# A nanobody against a gamma-glutamylcyclotransferase AIG2-like domain

This site poses a problem of mixed chemistry. Aromatic and aliphatic side chains lie beside charged helical residues and exposed backbone, so a binder has to cover greasy surface without stranding the polar groups around it. The target is a gamma-glutamylcyclotransferase AIG2-like domain-containing protein, and the binder is a 121-residue nanobody. Every structure and outcome here is a computed view of the interface, not a laboratory measurement.

Target sequence: MSSSGARHELLFSYGTLQLERVQLESFGRLLEGEEDAMPGFRRTMVEITDPEVLRKSGERFHPIVAPSGDPADEVAGKVFQVTAAELAAADLYEVADYKRVAVRLKSGKQAWVYIRA

Starting nanobody: DVQLQESGGGSVQAGGSLTLSCTASGLFVSFNIMGWYRQAPGKERELIATIYPRGGTDYKDSVQGRFIITRDNTGDNTKSTVTLQMNRLKPEDTAVYYCNTLDIFIGDQTWGQGTRVTVSS

Predicted structure:
């Protein structure tokens, strides 16, 4: 009678989307999610070389998540169920310097993740 | 690219008020979290106020009740203006104030140029 299955995409997040406050304030709802990990990626620190960005940020290094080339590396996070509409809205937000890619998570799930382009 | 334009800094006597403004452009505002940080001489930069896309706010205890962050999202999804009303200013509020945006998916932050606030006793 009522809808029993959610049409959803899987979105892996290693960032602030894991916080419930962020979910409520950005998506208007809590997201259904569980802990997982993204193999073959590593969080590294990249030097800020642009003098203006360095001055503005007050930091010499910033973290980046990127492919590492080592399948033993992983980045921990959560995989969330989102709607196709929510994913489309996020794509509009992430157009310029970022891209959405498909990954196989440690759990075996196929999910989307945003990474630096 | 996100572009941040700050304004409104200056000098004021203790007990006075100032309003800071920050316009973020070049992003769809649906997921844009914005905030104000400040950095006093010889101290680390600290987050003092946050405003979320849906209007929720958080404040550092030292400014709670004196500072008010508000957000005006125009009908244009590519521009957002955030205001920090600073009341009952104290000499301890003297700092460079930075507007900031946070990408909730990647975690990257974008910063404004900074605007100086000086509160004299």
């Amino acid at each position: 009678m009522s809808s029993s299955g959610a049409r959803h995409e899987l979105l892996f997040s290693y960032g602030t989307l894991q916080l419930e406050r962020v979910q409520l304030e950005s998506f208007g709802r809590l997201l259904e999610g569980e802990e997982d990990a993204m193999p073959g990626f590593r969080r590294t620190m990249v030097e800020i070389t642009d003098p203006e960005v360095l001055r503005k940020s007050g930091e010499r290094f910033h973290p980046i998540v990127a492919p590492s080339g080592d399948p033993a590396d992983e980045v921990a996070g959560k995989v969330f169920q989102v709607t196709a509409a929510e994913l489309a809205a996020a794509d509009l937000y992430e157009v310029a310097d970022y891209k959405r890619v498909a990954v196989r998570l440690k759990s075996g799930k196929q999910a989307w993740v945003y990474i630096r382009a | 690219d996100v572009q941040l334009q700050e304004s409104g800094g200056g000098s004021v006597q203790a007990g006075g008020s100032l309003t800071l403004s920050c316009t973020a452009s070049g992003l769809f505002v649906s997921f844009n979290i914005m905030g104000w940080y400040r950095q006093a001489p010889g101290k680390e930069r600290e987050l003092i106020a946050t405003i979320y896309p849906r209007g929720g706010t958080d404040y550092k205890d030292s400014v709670q009740g004196r500072f008010i962050i508000t957000r005006d999202n125009t009908g244009d999804n590519t521009k957002s203006t955030v205001t920090l009303q600073m009341n009952r200013l104290k000499p301890e509020d003297t700092a460079v104030y930075y507007c900031n945006t946070l990408d909730i998916f990647i975690g990257d932050q974008t910063w404004g140029q900074g605007t100086r606030v000086t509160v004299s006793s």

Numbering runs sequentially along each chain and follows no antibody scheme. At the start, the binder's CDR2 lies along the helix bearing target R21 and E25, while CDR1 sets F31 against target S26, F27, A89, A90 and Y93. CDR3 stretches from target T16 and L17 to the strands carrying Y98 and Y114, and the framework meets target R55, K56 and S57. Each step edits the running best and is compared with it.

## CDR2 along the helix

Step 1 is G56Y in CDR2, where the glycine makes only a backbone hydrogen bond to target E25. The complex with the edited binder is predicted to be tighter than with the starting design. The new ring lies against target R21 and E25, and binder P53 also comes into contact with E25, although binder T57 loses its hydrogen bond to R21. Long charged side chains have hydrocarbon stems, and covering these plausibly helps. G56Y is carried forward.

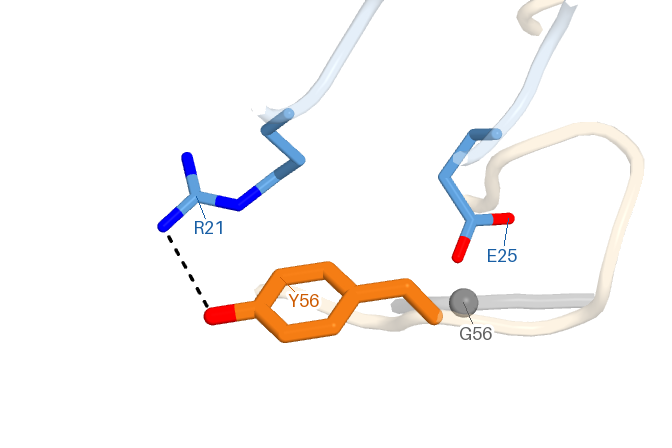
G56Y beside target R21 and E25, with the old side chain in gray, the new one in orange and target residues in blue. In every panel, a dashed line is a polar contact in that particular model; the description keeps to bonds found in a majority of the models.

Step 2, Y52P, replaces the other CDR2 tyrosine resting against target R21 and E25. This variant is predicted to bind far worse, and the edit is dropped. No reliable placement on the target emerges, so there are no new contacts to read. Proline removes the ring and restricts the backbone, and either could unsettle the loop.

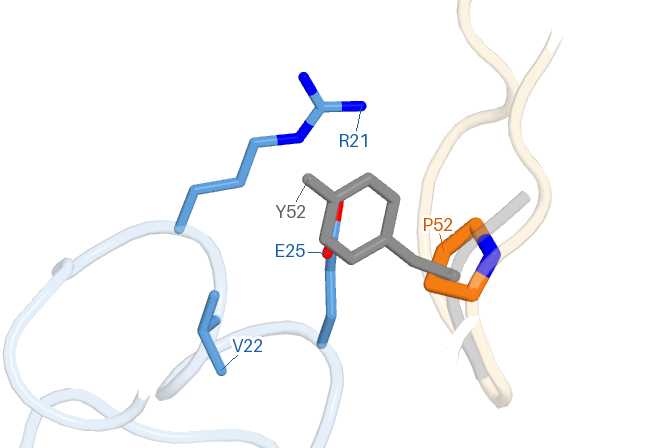
Y52P with target R21, V22 and E25.

## The aromatic contacts and the CDR3 flank

Step 3 combines F31V in CDR1 with D103Y in CDR3. Binder F31 touches target S26, F27, A89, A90 and Y93, while binder D103 touches Y93 and sits near the like charge of target E94. The binder is now predicted to bind much less readily, and neither edit is kept. V31 reaches only Y93, and Y103 merely grazes target T16 and Y93. Valine seems too short to span the patch, though the two edits cannot be separated here.

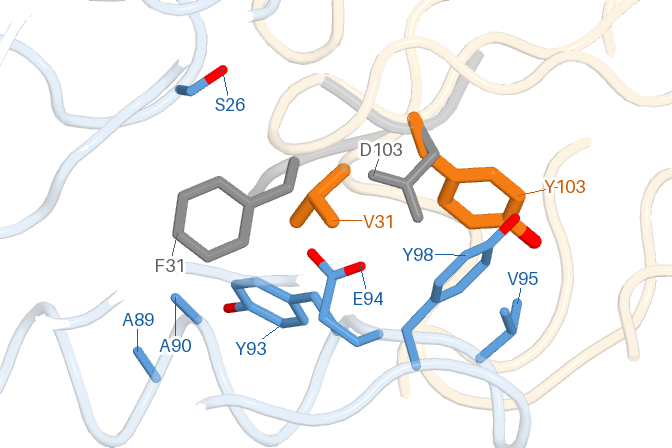
F31V and D103Y with target S26, A89, A90, Y93, E94, V95 and Y98.

Step 4 pairs Y52F with Q109L. Binder Y52 lies against target R21 and E25, and Q109, in CDR3, just brushes target K56 and S57. The resulting complex is expected to be looser than with the running best, which stays unchanged. F52 keeps both partners and L109 finds no lasting one, while binder W111 loses a backbone hydrogen bond to target K56. The cost could come from either edit.

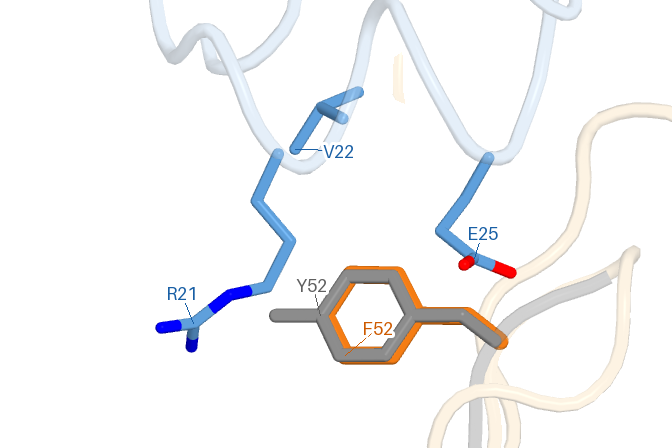
Y52F with target R21, V22 and E25.

Step 5 makes two CDR3 edits, G107D and Q109E. The glycine has no persistent target contact, and the glutamine only skims target K56 and S57. This variant is predicted to bind better. D107 settles against target G15 and T16 and hydrogen-bonds to both the backbone and the side chain of T16, whereas E109 makes no lasting contact. A short carboxylate is well suited to a loop that offers hydrogen-bond donors, which makes D107 the more obvious explanation, but the pair is tested together. Both edits are carried forward.

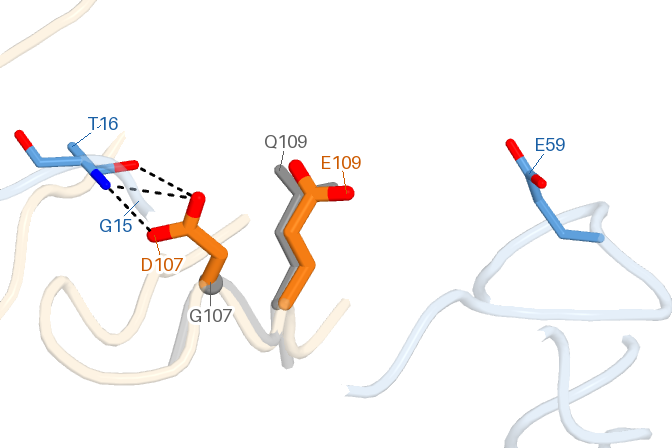
G107D and Q109E with target G15, T16 and E59.

## Around target E25 and F27

Step 6 is R54N in CDR2. The arginine lies against target E25 and hydrogen-bonds to the backbone of target L24 and E25, and its own backbone also bonds to E25. The edited binder is expected to bind less readily, so arginine stays. N54 still touches and hydrogen-bonds to E25, but the bond to L24 goes, as do the E25 contacts of binder P53 and the G55 and Y56 backbone. Asparagine may hold this turn less snugly against the helix.

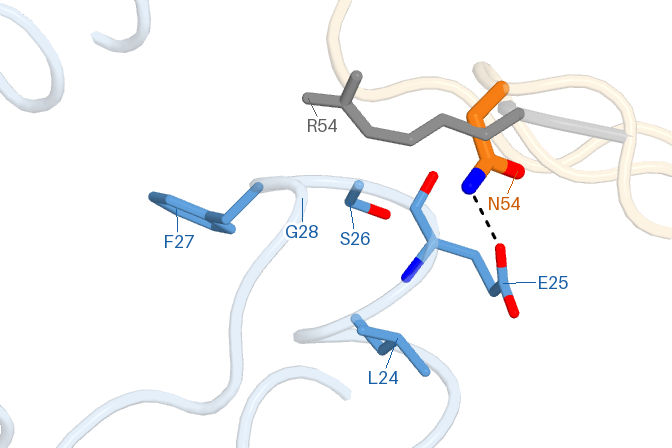
R54N with target L24, E25, S26, F27 and G28.

Step 7 makes Y52F alone, removing only the hydroxyl from the binder ring that meets target R21 and E25. The complex is modelled as far looser than with the running best, and the edit is discarded. F52 retains both contacts, yet binder F31 comes away from target S26, F27 and A89. The hydroxyl may help position the binder as a whole, but no hydrogen bond from it is evident, and the local contacts do not explain so large a loss.

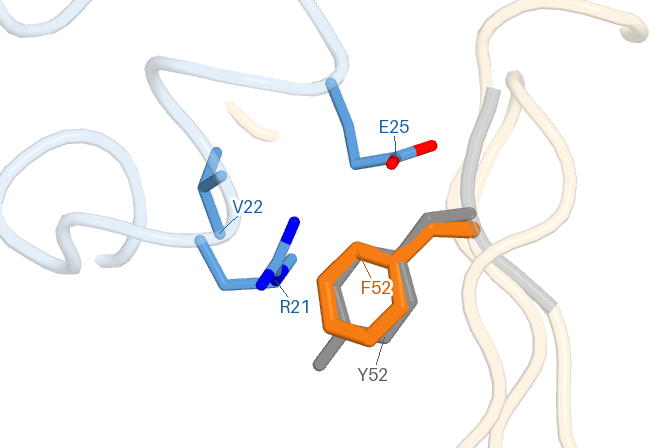
Y52F with target R21, V22 and E25.

Step 8 combines F31V with P53K. Binder F31 covers target S26, F27, A89, A90 and Y93, and P53, in CDR2, rests against target E25. The variant is predicted to bind far worse, and both edits are dropped. The binder moves on the target, leaving V31 without a stable contact and K53 only grazing E25. Lysine forms no salt bridge despite the nearby acid. A smaller side chain at 31 and a more flexible CDR2 could both contribute.

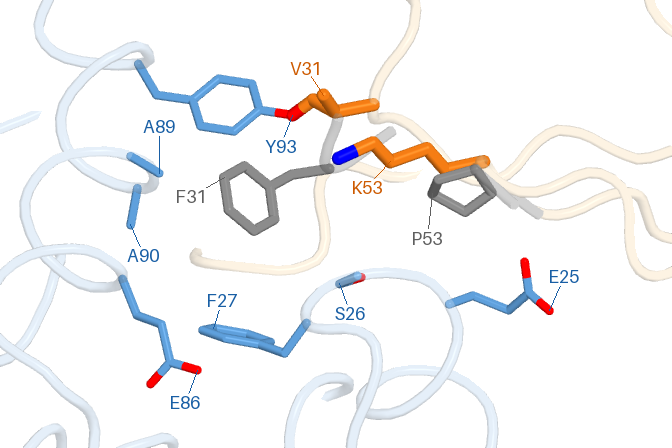
F31V and P53K with target E25, S26, F27, E86, A89, A90 and Y93.

## CDR3 from the T16 region to the strands

Step 9 is I104L. Binder I104 touches target T16 and V22 and makes a main-chain hydrogen bond with target L17. The binder is now predicted to bind much less readily, so isoleucine stays. L104 touches L17 and V22 but lacks the T16 contact and the hydrogen bond, and binder F31 loses target A90. The two side chains are isomers, so shape is the likely issue: branching close to the backbone may help hold the main chain in place against L17.

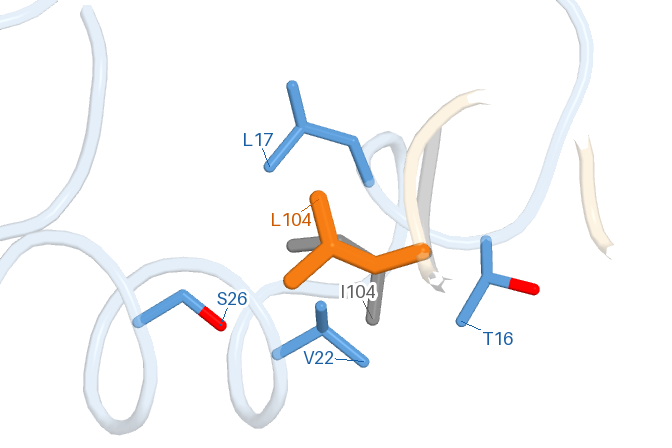
I104L with target T16, L17, V22 and S26.

Step 10 joins G55N in CDR2 to L102W in CDR3. The backbone of binder G55 hydrogen-bonds to target E25, and binder L102 touches target T16. This complex is expected to be far looser than with the running best, and neither edit survives. The binder sits differently, with N55 making no lasting contact and W102 hardly reaching T16. CDR3 also loses its backbone bond to target L17 and the contacts of I106 and D108 with target Y98. The turn may need glycine's flexibility, or the indole may be too bulky; the pair cannot tell us which.

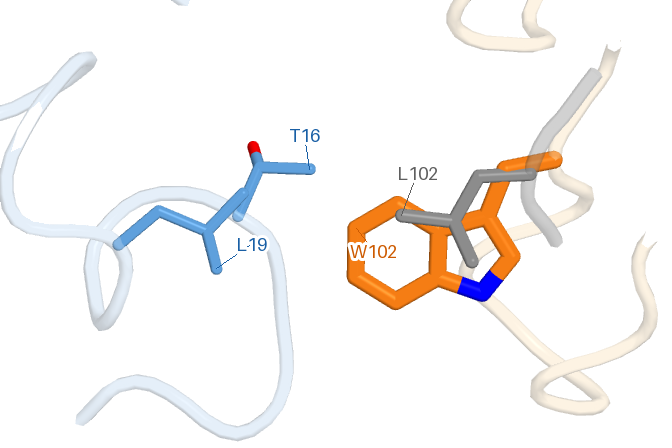
L102W with target T16 and L19, the earlier binder superimposed on the new pose.

Step 11, I106D, changes the CDR3 residue that lies against the target's strand residues Y98, Y114 and I115. The variant is computed to bind far worse and is set aside. D106 gives up those contacts and sits near target E94, while binder F31 loses target S26, F27 and A89. Trading a hydrophobic contact for a carboxylate beside another acid is a likely double penalty, and the disturbance reaches CDR1.

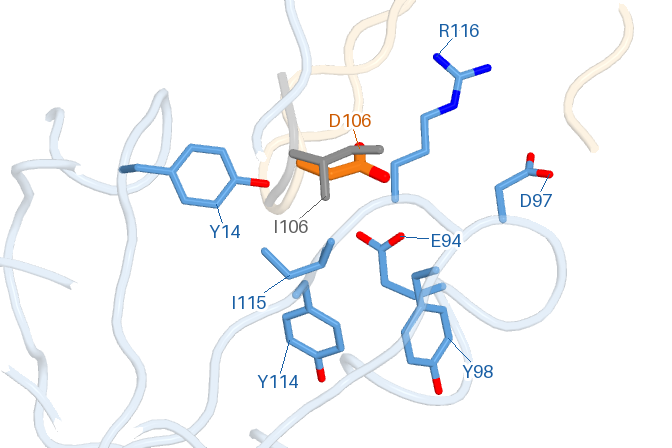
I106D with target Y14, E94, D97, Y98, Y114, I115 and R116.

## The CDR1 rim and the hydrophobic center

Step 12 is F28I in CDR1, where the phenylalanine currently touches target Y93. The edited binder is expected to bind more readily. I28 lies against target L92 instead, while binder N32 and D103 lose Y93 and binder D108 loses its hydrogen bond to target Y98. A compact aliphatic side chain may suit this edge better than a ring, though with those losses the contacts do not fully explain the gain. F28I is carried forward.

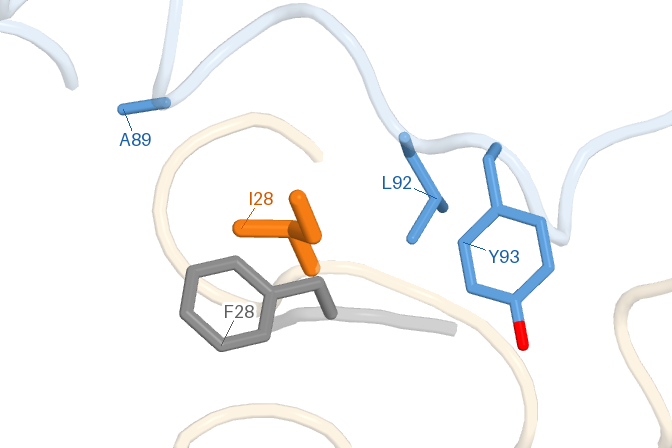
F28I with target A89, L92 and Y93.

Step 13, I104Y, returns to the binder isoleucine that touches target T16 and V22 and bonds to the backbone of L17. The complex is predicted to be far looser than with the running best, which keeps its isoleucine. Y104 reaches target T16, L17, V22 and S26, but the main-chain bond is gone. Binder S30 also loses its hydrogen bond to S26, and binder F31 leaves S26 and F27. The ring appears to intrude on CDR1's territory and, like leucine, fails to preserve the backbone pairing.

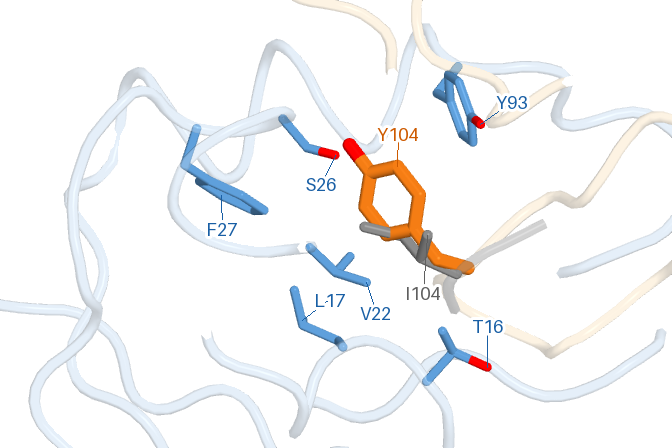
I104Y with target T16, L17, V22, S26, F27 and Y93.

Step 14 combines P53D with F105G. Binder P53 touches target E25, while F105, in CDR3, nestles among target L17, F27, A90 and Y114. This variant is expected to bind far worse, and both edits are rejected. The prediction finds no trustworthy arrangement for the complex. Glycine would leave a hydrophobic hollow empty, and aspartate would put negative charge next to E25, so either could be responsible.

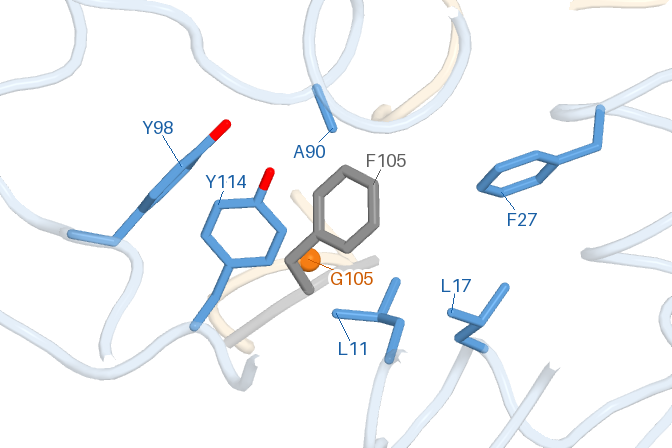
F105G with target L11, L17, F27, A90, Y98 and Y114, the variant superimposed on the earlier design's pose.

## The polar edges and the rings beside them

Step 15 is Y56S. Binder Y56 lies against target R21 and E25, with a backbone hydrogen bond to E25. The binder is predicted to bind about as before, so the running best keeps tyrosine. S56 hydrogen-bonds to both R21 and E25, and R21 regains a hydrogen bond from binder T57 and a salt bridge from binder D58. Polar contacts seem to compensate for the lost ring, suggesting two workable ways to engage this pair.

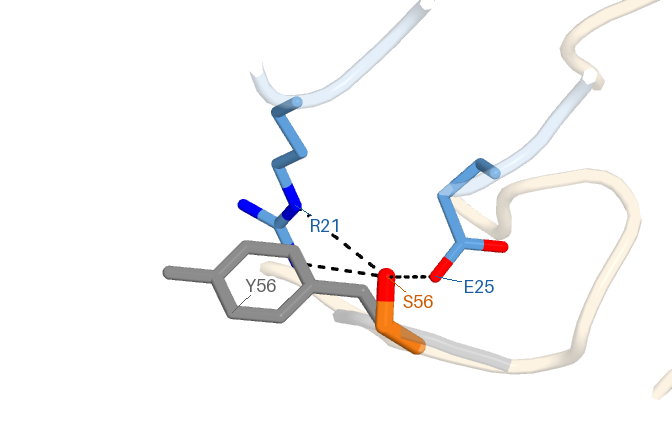
Y56S with target R21 and E25.

Step 16, D107N, neutralizes the binder aspartate that touches target G15 and T16 and hydrogen-bonds to T16. The complex is modelled as looser than with the running best, so aspartate remains. N107 keeps the G15 contact and the hydrogen bonds, but neither it nor binder I104 now fits closely against T16. A carboxylate is generally a stronger acceptor than an amide, which may explain why similar bonds achieve less.

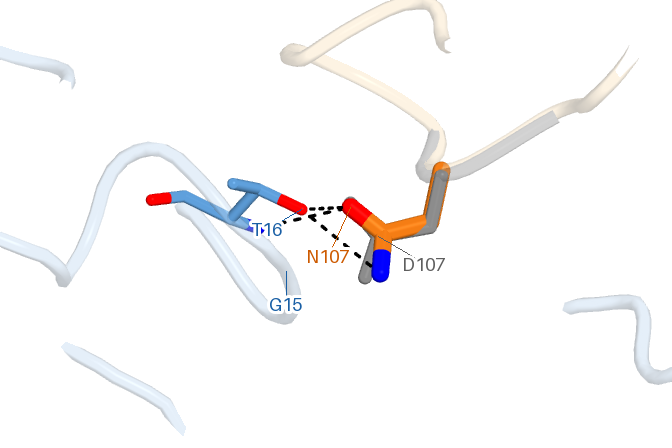
D107N with target G15 and T16.

Step 17 is Y52K, again at the binder ring resting against target R21 and E25. The variant is predicted to bind far worse and is not kept. No dependable binding mode is found. Lysine might pair with E25, but it also brings positive charge toward R21 and offers no flat surface. With proline and phenylalanine also faring poorly, the position seems to need the whole tyrosine.

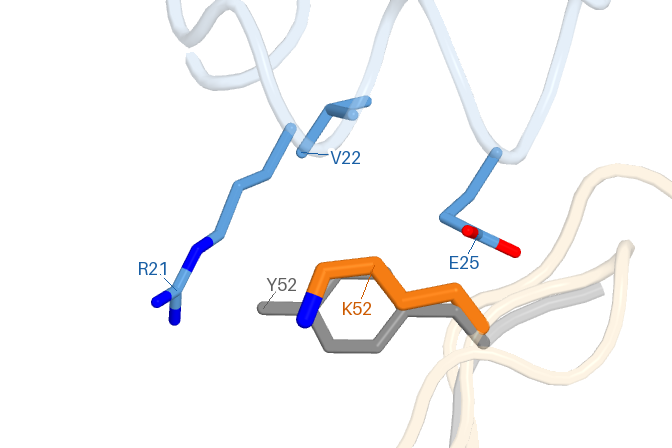
Y52K with target R21, V22 and E25.

Step 18 makes F31R alone, where the binder's ring covers target S26, F27, A89 and A90. The binder is now expected to bind much less readily, and phenylalanine stays. R31 leaves that patch for target Y98, binder S30 loses its bond to S26, and binder I104 loses target T16 and L17. The largely nonpolar patch offers little to a charged group. Together with the valine variants, this suggests that the position needs both size and hydrophobicity.

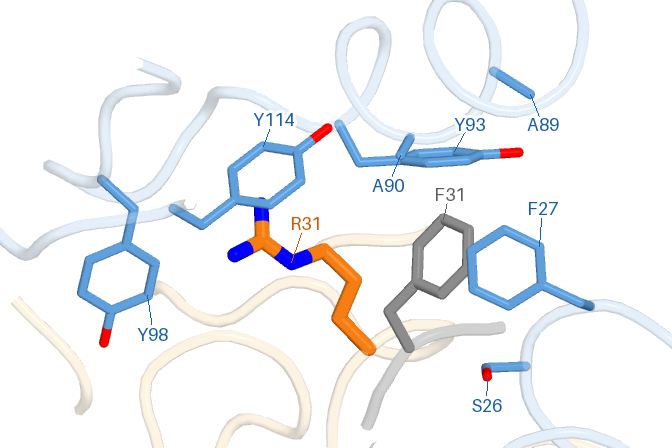
F31R with target S26, F27, A89, A90, Y93, Y98 and Y114.

Step 19 is R54H. The binder's arginine now lies against target E25 and hydrogen-bonds to it through both its side chain and its backbone. The complex is predicted to be about as tight as with the running best, which is retained. H54 reproduces those contacts, although binder Y56 loses its backbone bond to E25. A full positive charge therefore seems unnecessary. Since asparagine does worse, what matters may be a larger, flat donor that reaches the target's backbone.

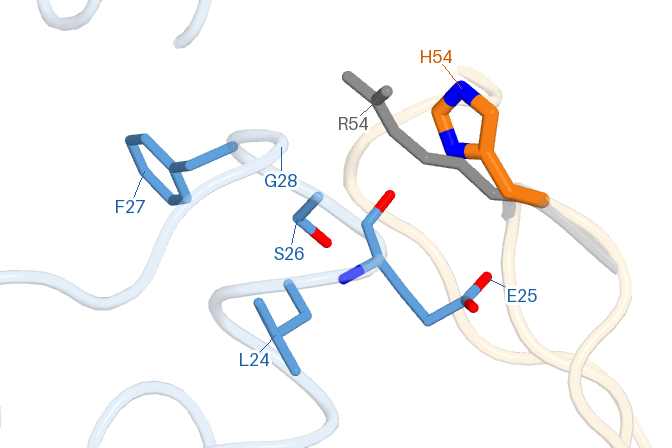
R54H with target L24, E25, S26, F27 and G28.

## What the target wants

The best design overall is the one from step 12, carrying F28I, G56Y, G107D and Q109E. It is predicted to bind far better than the starting nanobody, and its interface is modelled with confidence.

Final nanobody: DVQLQESGGGSVQAGGSLTLSCTASGLIVSFNIMGWYRQAPGKERELIATIYPRGYTDYKDSVQGRFIITRDNTGDNTKSTVTLQMNRLKPEDTAVYYCNTLDIFIDDETWGQGTRVTVSS

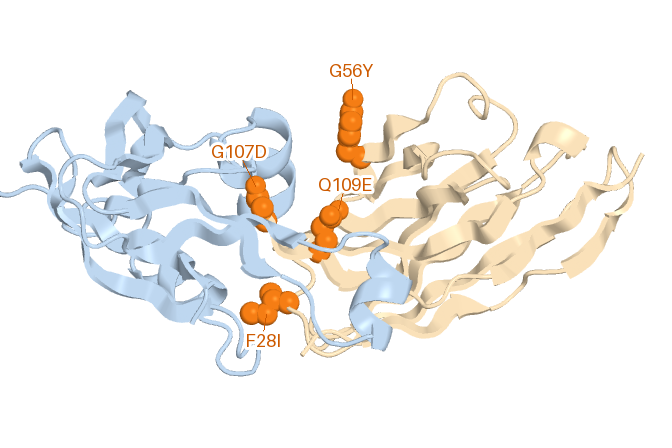
The whole final complex, with the target in pale blue, the binder in pale orange and the side chains that differ from the start as orange spheres.

The predictions favor a closely fitted hydrophobic center. Binder F31 should stay a large nonpolar ring over target S26, F27, A89 and A90. Position 104 wants isoleucine, with its backbone paired to target L17, and position 106 a hydrophobic side chain against target Y98, Y114 and I115. Binder F105 also looks central, though it is changed only alongside another edit. At the rim, isoleucine at binder position 28 is preferred to phenylalanine.

Along the target's R21–E25 helix, they favor tyrosine at binder position 52, arginine or histidine at 54, and tyrosine or serine at 56. Keeping binder P53 and G55 is prudent, although neither is tested alone. Against target G15 and T16, binder position 107 does better with aspartate than with asparagine. E109 arrives with D107 and ends up near the like charge of target E59, so its own value is unproven.

The predictions argue against putting charge into the hydrophobic center, shrinking its rings, reshaping binder I104 or removing the hydroxyl of binder Y52. Even a conservative edit can keep its local contacts while disturbing another loop, so each change is best judged across the whole interface.